# Side-chain changes in a minibinder against a NIPSNAP protein

This site on a NIPSNAP domain-containing protein from Pseudomonadota poses a mixed chemical problem. Its helices and strands expose alanines and leucines alongside arginines and glutamines, so a binder has to cover nonpolar surface while accommodating groups that are costly to strip of water.

Target: MIVEERTYTCHAGKSLPYIRAYEAEGLAIQRPILGNLVGYFTTDIGTLNQVVHLWAYDSLADRAARRATLLQHPDWQAYAAKVQPFVLTQENRILVPAPFSPWADGPAY

Starting minibinder, 89 residues: SDADDTLEFVEAVLREFIIVAAKFLDDEFSEEVREELKDGDVDLEEVGERVKDELEEEAEEDGDLYIGEIAEDLEILIILFAEAEEASQ

The predicted pose of the binder on its target:
Amino acid sequence: MIVEERTYTCHAGKSLPYIRAYEAEGLAIQRPILGNLVGYFTTDIGTLNQVVHLWAYDSLADRAARRATLLQHPDWQAYAAKVQPFVLTQENRILVPAPFSPWADGPAY
Amino acid sequence: SDADDTLEFVEAVLREFIIVAAKFLDDEFSEEVREELKDGDVDLEEVGERVKDELEEEAEEDGDLYIGEIAEDLEILIILFAEAEEASQ
Repeated sequence: MIVEERTYTCHAGKSLPYIRAYEAEGLAIQRPILGNLVGYFTTDIGTLNQVVHLWAYDSLADRAARRATLLQHPDWQAYAAKVQPFVLTQENRILVPAPFSPWADGPAY
Repeated sequence: SDADDTLEFVEAVLREFIIVAAKFLDDEFSEEVREELKDGDVDLEEVGERVKDELEEEAEEDGDLYIGEIAEDLEILIILFAEAEEASQ
């Protein structure tokens, strides 16, 4: 199992509007396709205006198949075009859960 | 074998991803890519790298984060495919 951490740095004042748009529209499209949302956060202290979200997959091949489905999905493409102006930069990391992680045995919110 | 099954899966995902990704590039280039993929003997790693390079160039020039994400996903998938090929002998 792997966890992808995705970090979007939004333009000043745009992280909360981004999250509201995601709650209103993006979540219902993305979550059924990617499968396992581990967490979704905004920064309070540190680098401002960031949205950090974590997704679990069985493997990198599973991630690739799910992201291929997402990126070609017409509703996702339309949604992404609406919120892309809020985002300044994006980055990701692929993480491996440590054995003592509460989540190491699978999704367990 | 498990290595052969993994290669088949990754190859299928890579082939489909290249087609999806090419839709985001200029029509002439994307048509060329689609025609190349009809050849069962095509070098998927080479085609995938060409599509990735075009996506990266366009993402940088236009500041297009969506295309940048597609390029990142394609890069990871090319690496997986190369590893799966090596493991399958």

Every structure and binding effect here is computed, not measured. Each step modifies the current lead, initially the starting design.

## Step 1: D2A+V20A+D64N+Y66F

Binder D2 has no lasting contact, V20 touches target Q72, and D64 hydrogen-bonds to target Q84. Binder Y66 lies against target L71, W76 and A80, bonding to the L71 backbone. These changes are expected to weaken the complex. Packing survives, but both hydrogen bonds disappear, which may explain the decline.

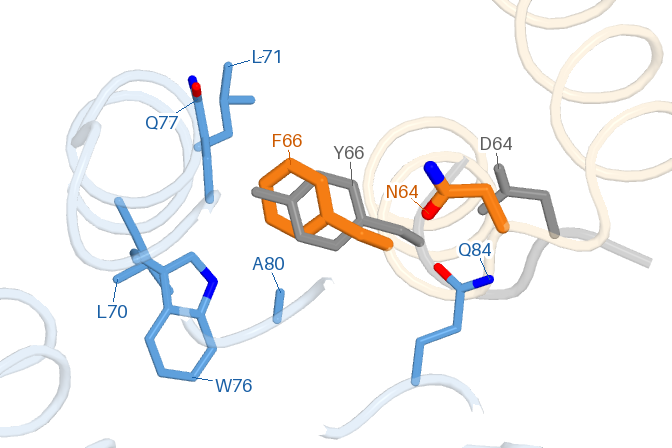
Y66F+D64N near target L71, W76 and Q84, with old side chains gray, new ones orange and target residues blue. Only one of the repeated predictions is pictured each time, with dashes for its possible hydrogen bonds; the text follows the consensus of the predictions, so the two can differ.

## Step 2: D64N+L77D

Binder D64, in a loop, bonds to target Q84, while L77 on helix 4 covers target A64. With this pair included, the binder is predicted to fall far behind the current lead. No reliable placement emerges, leaving no contacts to explain why.

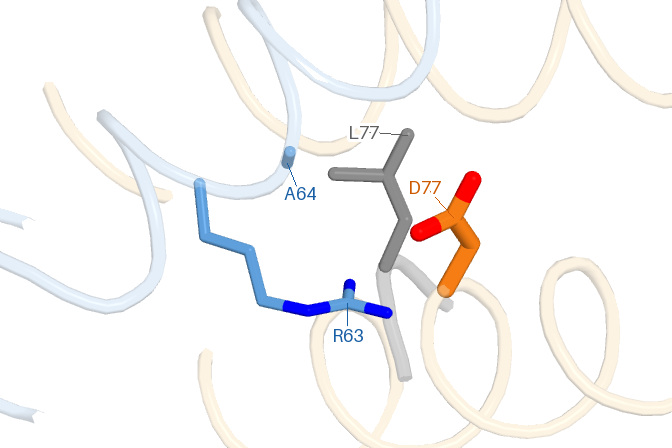
L77D beside target R63 and A64.

## Step 3: V13K+Y66H+E69F+L80W

Binder V13 covers target A64 and A65, Y66 meets target L71, W76 and A80, and L80 covers target L60 and A61. Binder E69 forms salt bridges with target R6 and R67 and hydrogen-bonds to target Y8. Compared with the current lead, this set is predicted to reduce affinity sharply. The bound arrangement is uncertain; lost charge pairing and crowding are both plausible causes.

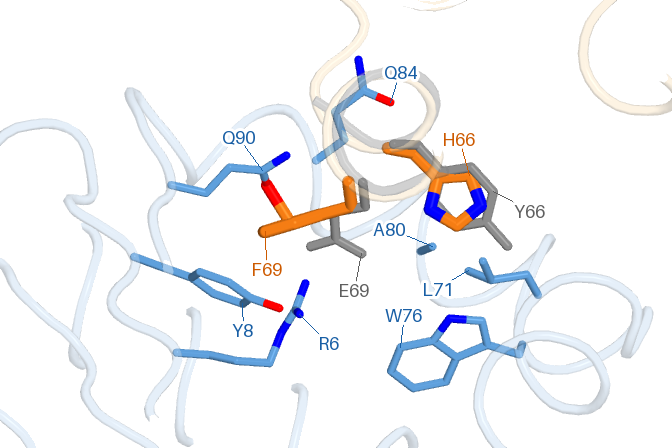
Y66H+E69F with target R6, Y8, L71 and W76.

## Step 4: F17I+L65T

Binder F17, on helix 1, rests on target A68 and L71. Binder L65, on helix 4, contacts target V87, T89 and Q90. The variant is thought to be much less able to bind, and its position is unresolved. Smaller side chains may cover too little surface, though neither change is tested alone.

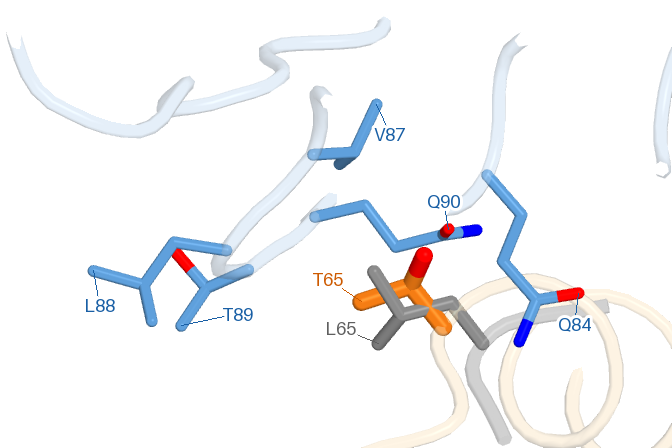
L65T near target Q84, V87 and Q90.

## Step 5: F9A+F17Y+Y66W+I76K

Binder F9 touches target A61, F17 and Y66 share target L71, and I76 grazes target L60, R63 and N92. The variant shows far poorer predicted binding, without a dependable structure. Lysine near an arginine could be repulsive, and the three aromatic replacements could spoil the fit.

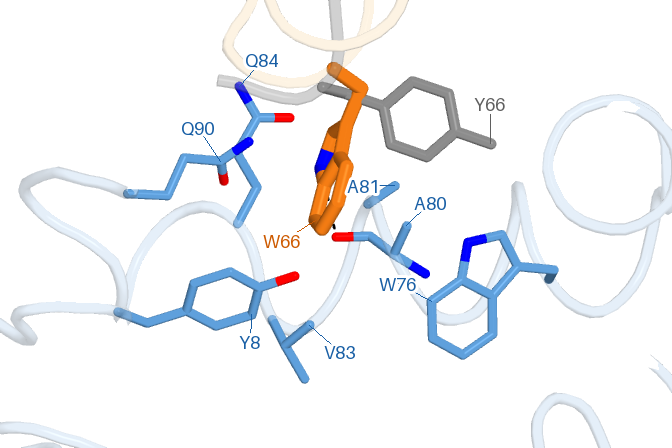
Y66W among target Y8, W76, A80 and Q84.

## Step 6: L77M

Binder L77 sits against target A64. As a result of L77M, predicted affinity is neither clearly gained nor lost, and the starting design remains the current lead. Methionine keeps that contact, suggesting it can stand in for leucine, although binder V13 and F17 lose some packing.

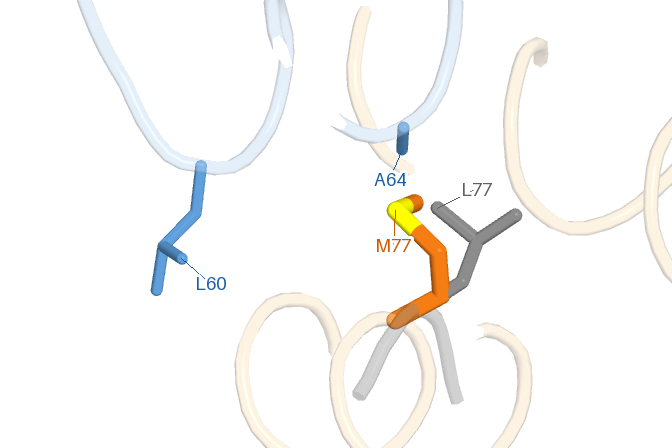
L77M beside target L60 and A64.

## Step 7: F9L+F17P+E69L+I76V

Binder F9 and F17 lie along target A61, A68 and L71, E69 pairs with target R6 and R67, and I76 makes only glancing contact. This combination is expected to weaken the complex greatly. No trustworthy arrangement results. Proline probably disrupts helix 1, and leucine cannot replace glutamate's salt bridges.

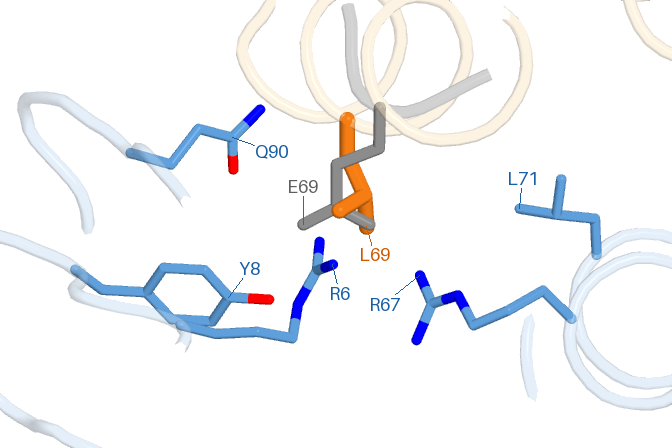
E69L with target R6, Y8 and R67.

## Step 8: G68A

Binder G68, within helix 4, brushes target Q90. As long as G68A is included, the binder is predicted to outbind the current lead, so the change is carried forward. Alanine's contact is equally faint, and binder V13 loses target A65, so contacts do not explain the gain. Alanine may instead steady the helix, which glycine tends to loosen.

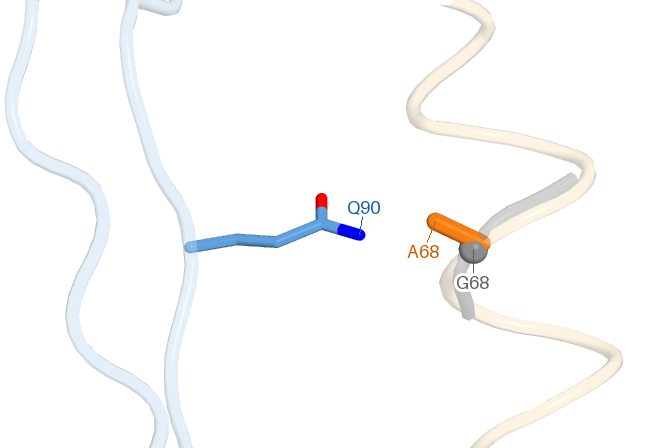
G68A next to target Q90.

## Step 9: V20A+D64N+L65T+L77D

Binder V20 meets target Q72, D64 bonds to target Q84, and L77 covers target A64. Binder L65 touches target V87 and Q90, bonding to the latter through its backbone. Relative to the current lead, the set is predicted to enhance affinity, and all four changes are kept.

Binder D77 forms a salt bridge with target R63, T65 hydrogen-bonds to target Q84 as N64 recedes, and A20 adds target L71. Binder E16 gains a bond to target Q72. These gains may outweigh binder Y66 losing its hold on target L71 and W76. Each change appeared earlier in a losing combination, so context, possibly including G68A, seems to matter.

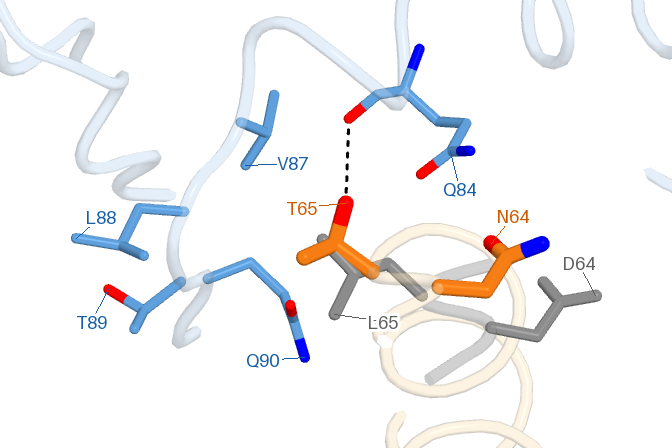
L65T+D64N near target Q84, V87 and L88.

## Step 10: E69M+D73W

Binder E69 now engages target R6, Y8 and Q90, while D73, a helical turn away, pairs with target R6, R63 and R67. These changes are thought to leave the binder far less able to bind. It finds no convincing position, probably because the arginine cluster loses two acidic partners.

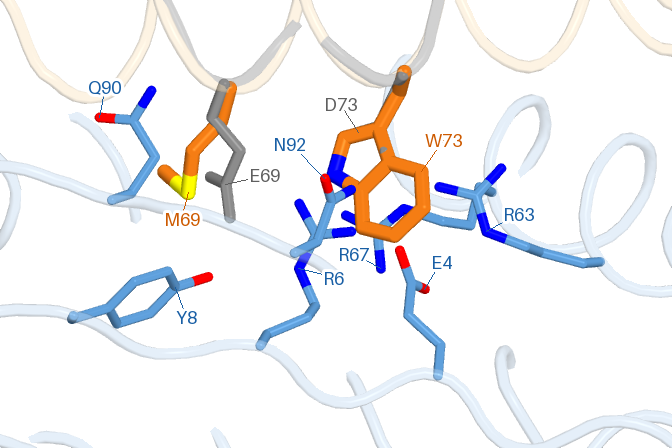
E69M+D73W overlaid on the earlier design's pose, near target R6, R63 and R67.

## Step 11: V13A+A20S+N64Q+L80R

Binder V13, A20 and L80 follow the target's helical surface from L60 to Q72, and binder N64 skims target Q84. The variant shows much poorer computed binding, with no settled geometry. Thinner nonpolar coverage and a positive charge facing target L60 and A61 are possible reasons.

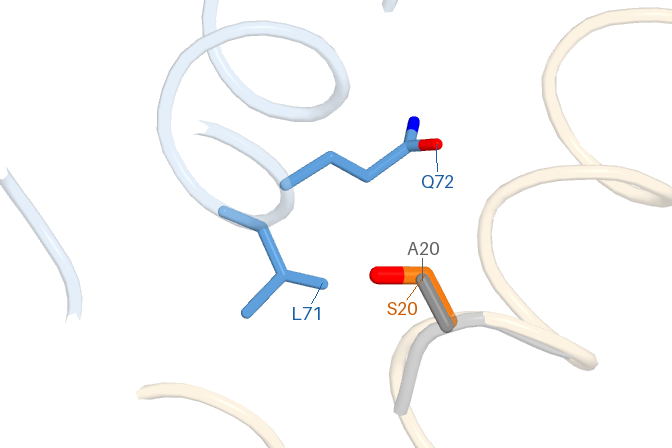
A20S overlaid on the earlier design's pose, beside target L71 and Q72.

## Step 12: E16I+F81L

Binder E16, on helix 1, hydrogen-bonds to target Q72; F81, on helix 4, has no consistent target partner. With this pair, considerable predicted affinity is gained, and it joins the current lead. Binder I16 only grazes target A68 and Q72, and L81 stays out of contact. Binder F17 gains target R67, while A20 loses target Q72 and D77 loses target A64. These shifts hardly explain so large a gain; better packing within the binder is one possibility.

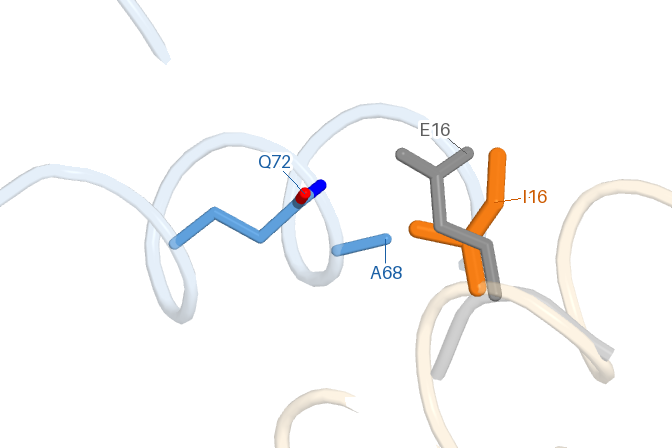
E16I near target A68 and Q72.

## Step 13: T65I+A68N+E69H+I70Q

Along binder helix 4, T65 bonds to target Q84, A68 brushes target Q90, E69 engages target R6 and Y8, and I70 rests on target L71. The set is expected to weaken the complex severely. Its structure is uncertain, but losing a hydroxyl, an acid and a nonpolar contact together plausibly undermines this helix's grip.

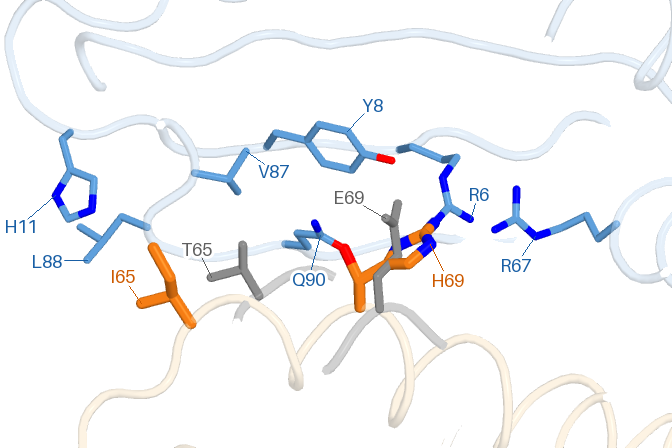
T65I+E69H with target R6, Y8, V87 and L88.

## Step 14: I16T+F17Y

Binder I16 lightly touches target A68 and Q72, while F17 lies across target R67, A68 and L71. With both changes, the binder is predicted to underperform the current lead. Binder Y17 keeps target A68 and L71 but loses R67, and T16 grazes only target Q72. Added hydroxyls may suit this largely nonpolar patch poorly.

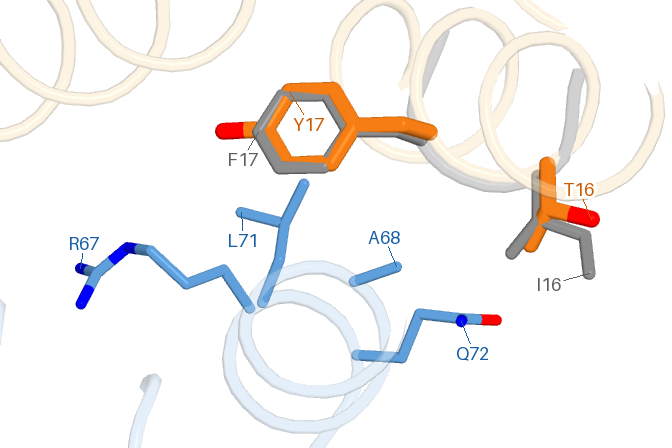
I16T+F17Y against target R67, A68, L71 and Q72.

## Step 15: A21V

Binder A21, on helix 1, just reaches target L71. Compared with the current lead, A21V is predicted to reduce affinity greatly. Valine's contact remains marginal, but binder F24 loses target L71 and T65 loses a bond to target Q84, despite new contacts elsewhere. The branched side chain may crowd its neighbours and shift the helices.

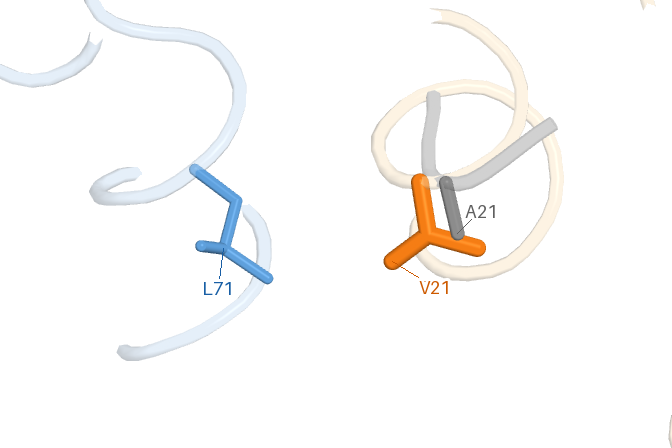
A21V beside target L71.

## Step 16: D73N

Binder D73 forms salt bridges with target R6, R63 and R67, while lying near the like-charged target E4. D73N is thought to leave the binder much less able to bind, and no reliable complex emerges. Asparagine is nearly the same size but neutral, suggesting that attraction to the arginines outweighs any repulsion from the glutamate.

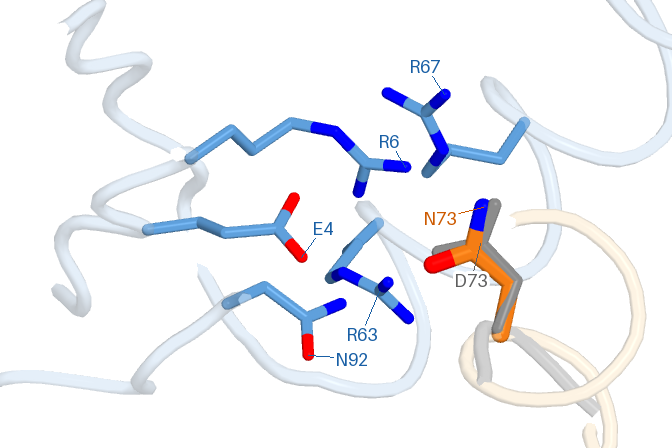
D73N overlaid on the earlier design's pose, among target E4, R6, R63 and R67.

## The resulting design

The best design carries E16I+V20A+D64N+L65T+G68A+L77D+F81L. It has a confidently modelled interface and is predicted to bind far better than the start.

Final sequence: SDADDTLEFVEAVLRIFIIAAAKFLDDEFSEEVREELKDGDVDLEEVGERVKDELEEEAEEDGNTYIAEIAEDLEIDIILLAEAEEASQ

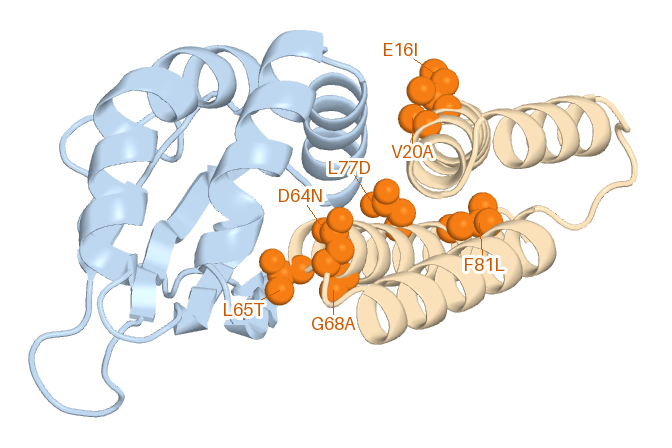
The whole final complex, with the target pale blue, the binder pale orange and side chains that differ from the start as orange spheres.

## What this target wants

The predictions favor acids on binder helix 4 facing target R6, R63 and R67. Evidence is strongest for binder D73, the only one of these acids changed alone. Every combination replacing E69 also fares badly, while D77 adds a salt bridge but appears in both winning and losing sets. Nearby, binder T65, Y66 and E72 hydrogen-bond to target Q84, W76 and Q90, respectively.

Around this polar centre, the predictions favor nonpolar coverage. Binder F9, V13, F17, A20, F24, I70 and L80 cover target alanines and leucines from L60 to L71, and binder I76 meets target R63 and I94. Alanine is preferred over glycine at binder position 68 and over valine at 21, although both positions scarcely reach the target. Binder I16 and L81 are supported only as a pair.

The predictions argue most directly against neutralizing binder D73 or adding branched bulk at A21. More tentatively, because those changes came in groups, they disfavor polar replacements at binder positions 13, 17, 70 and 80.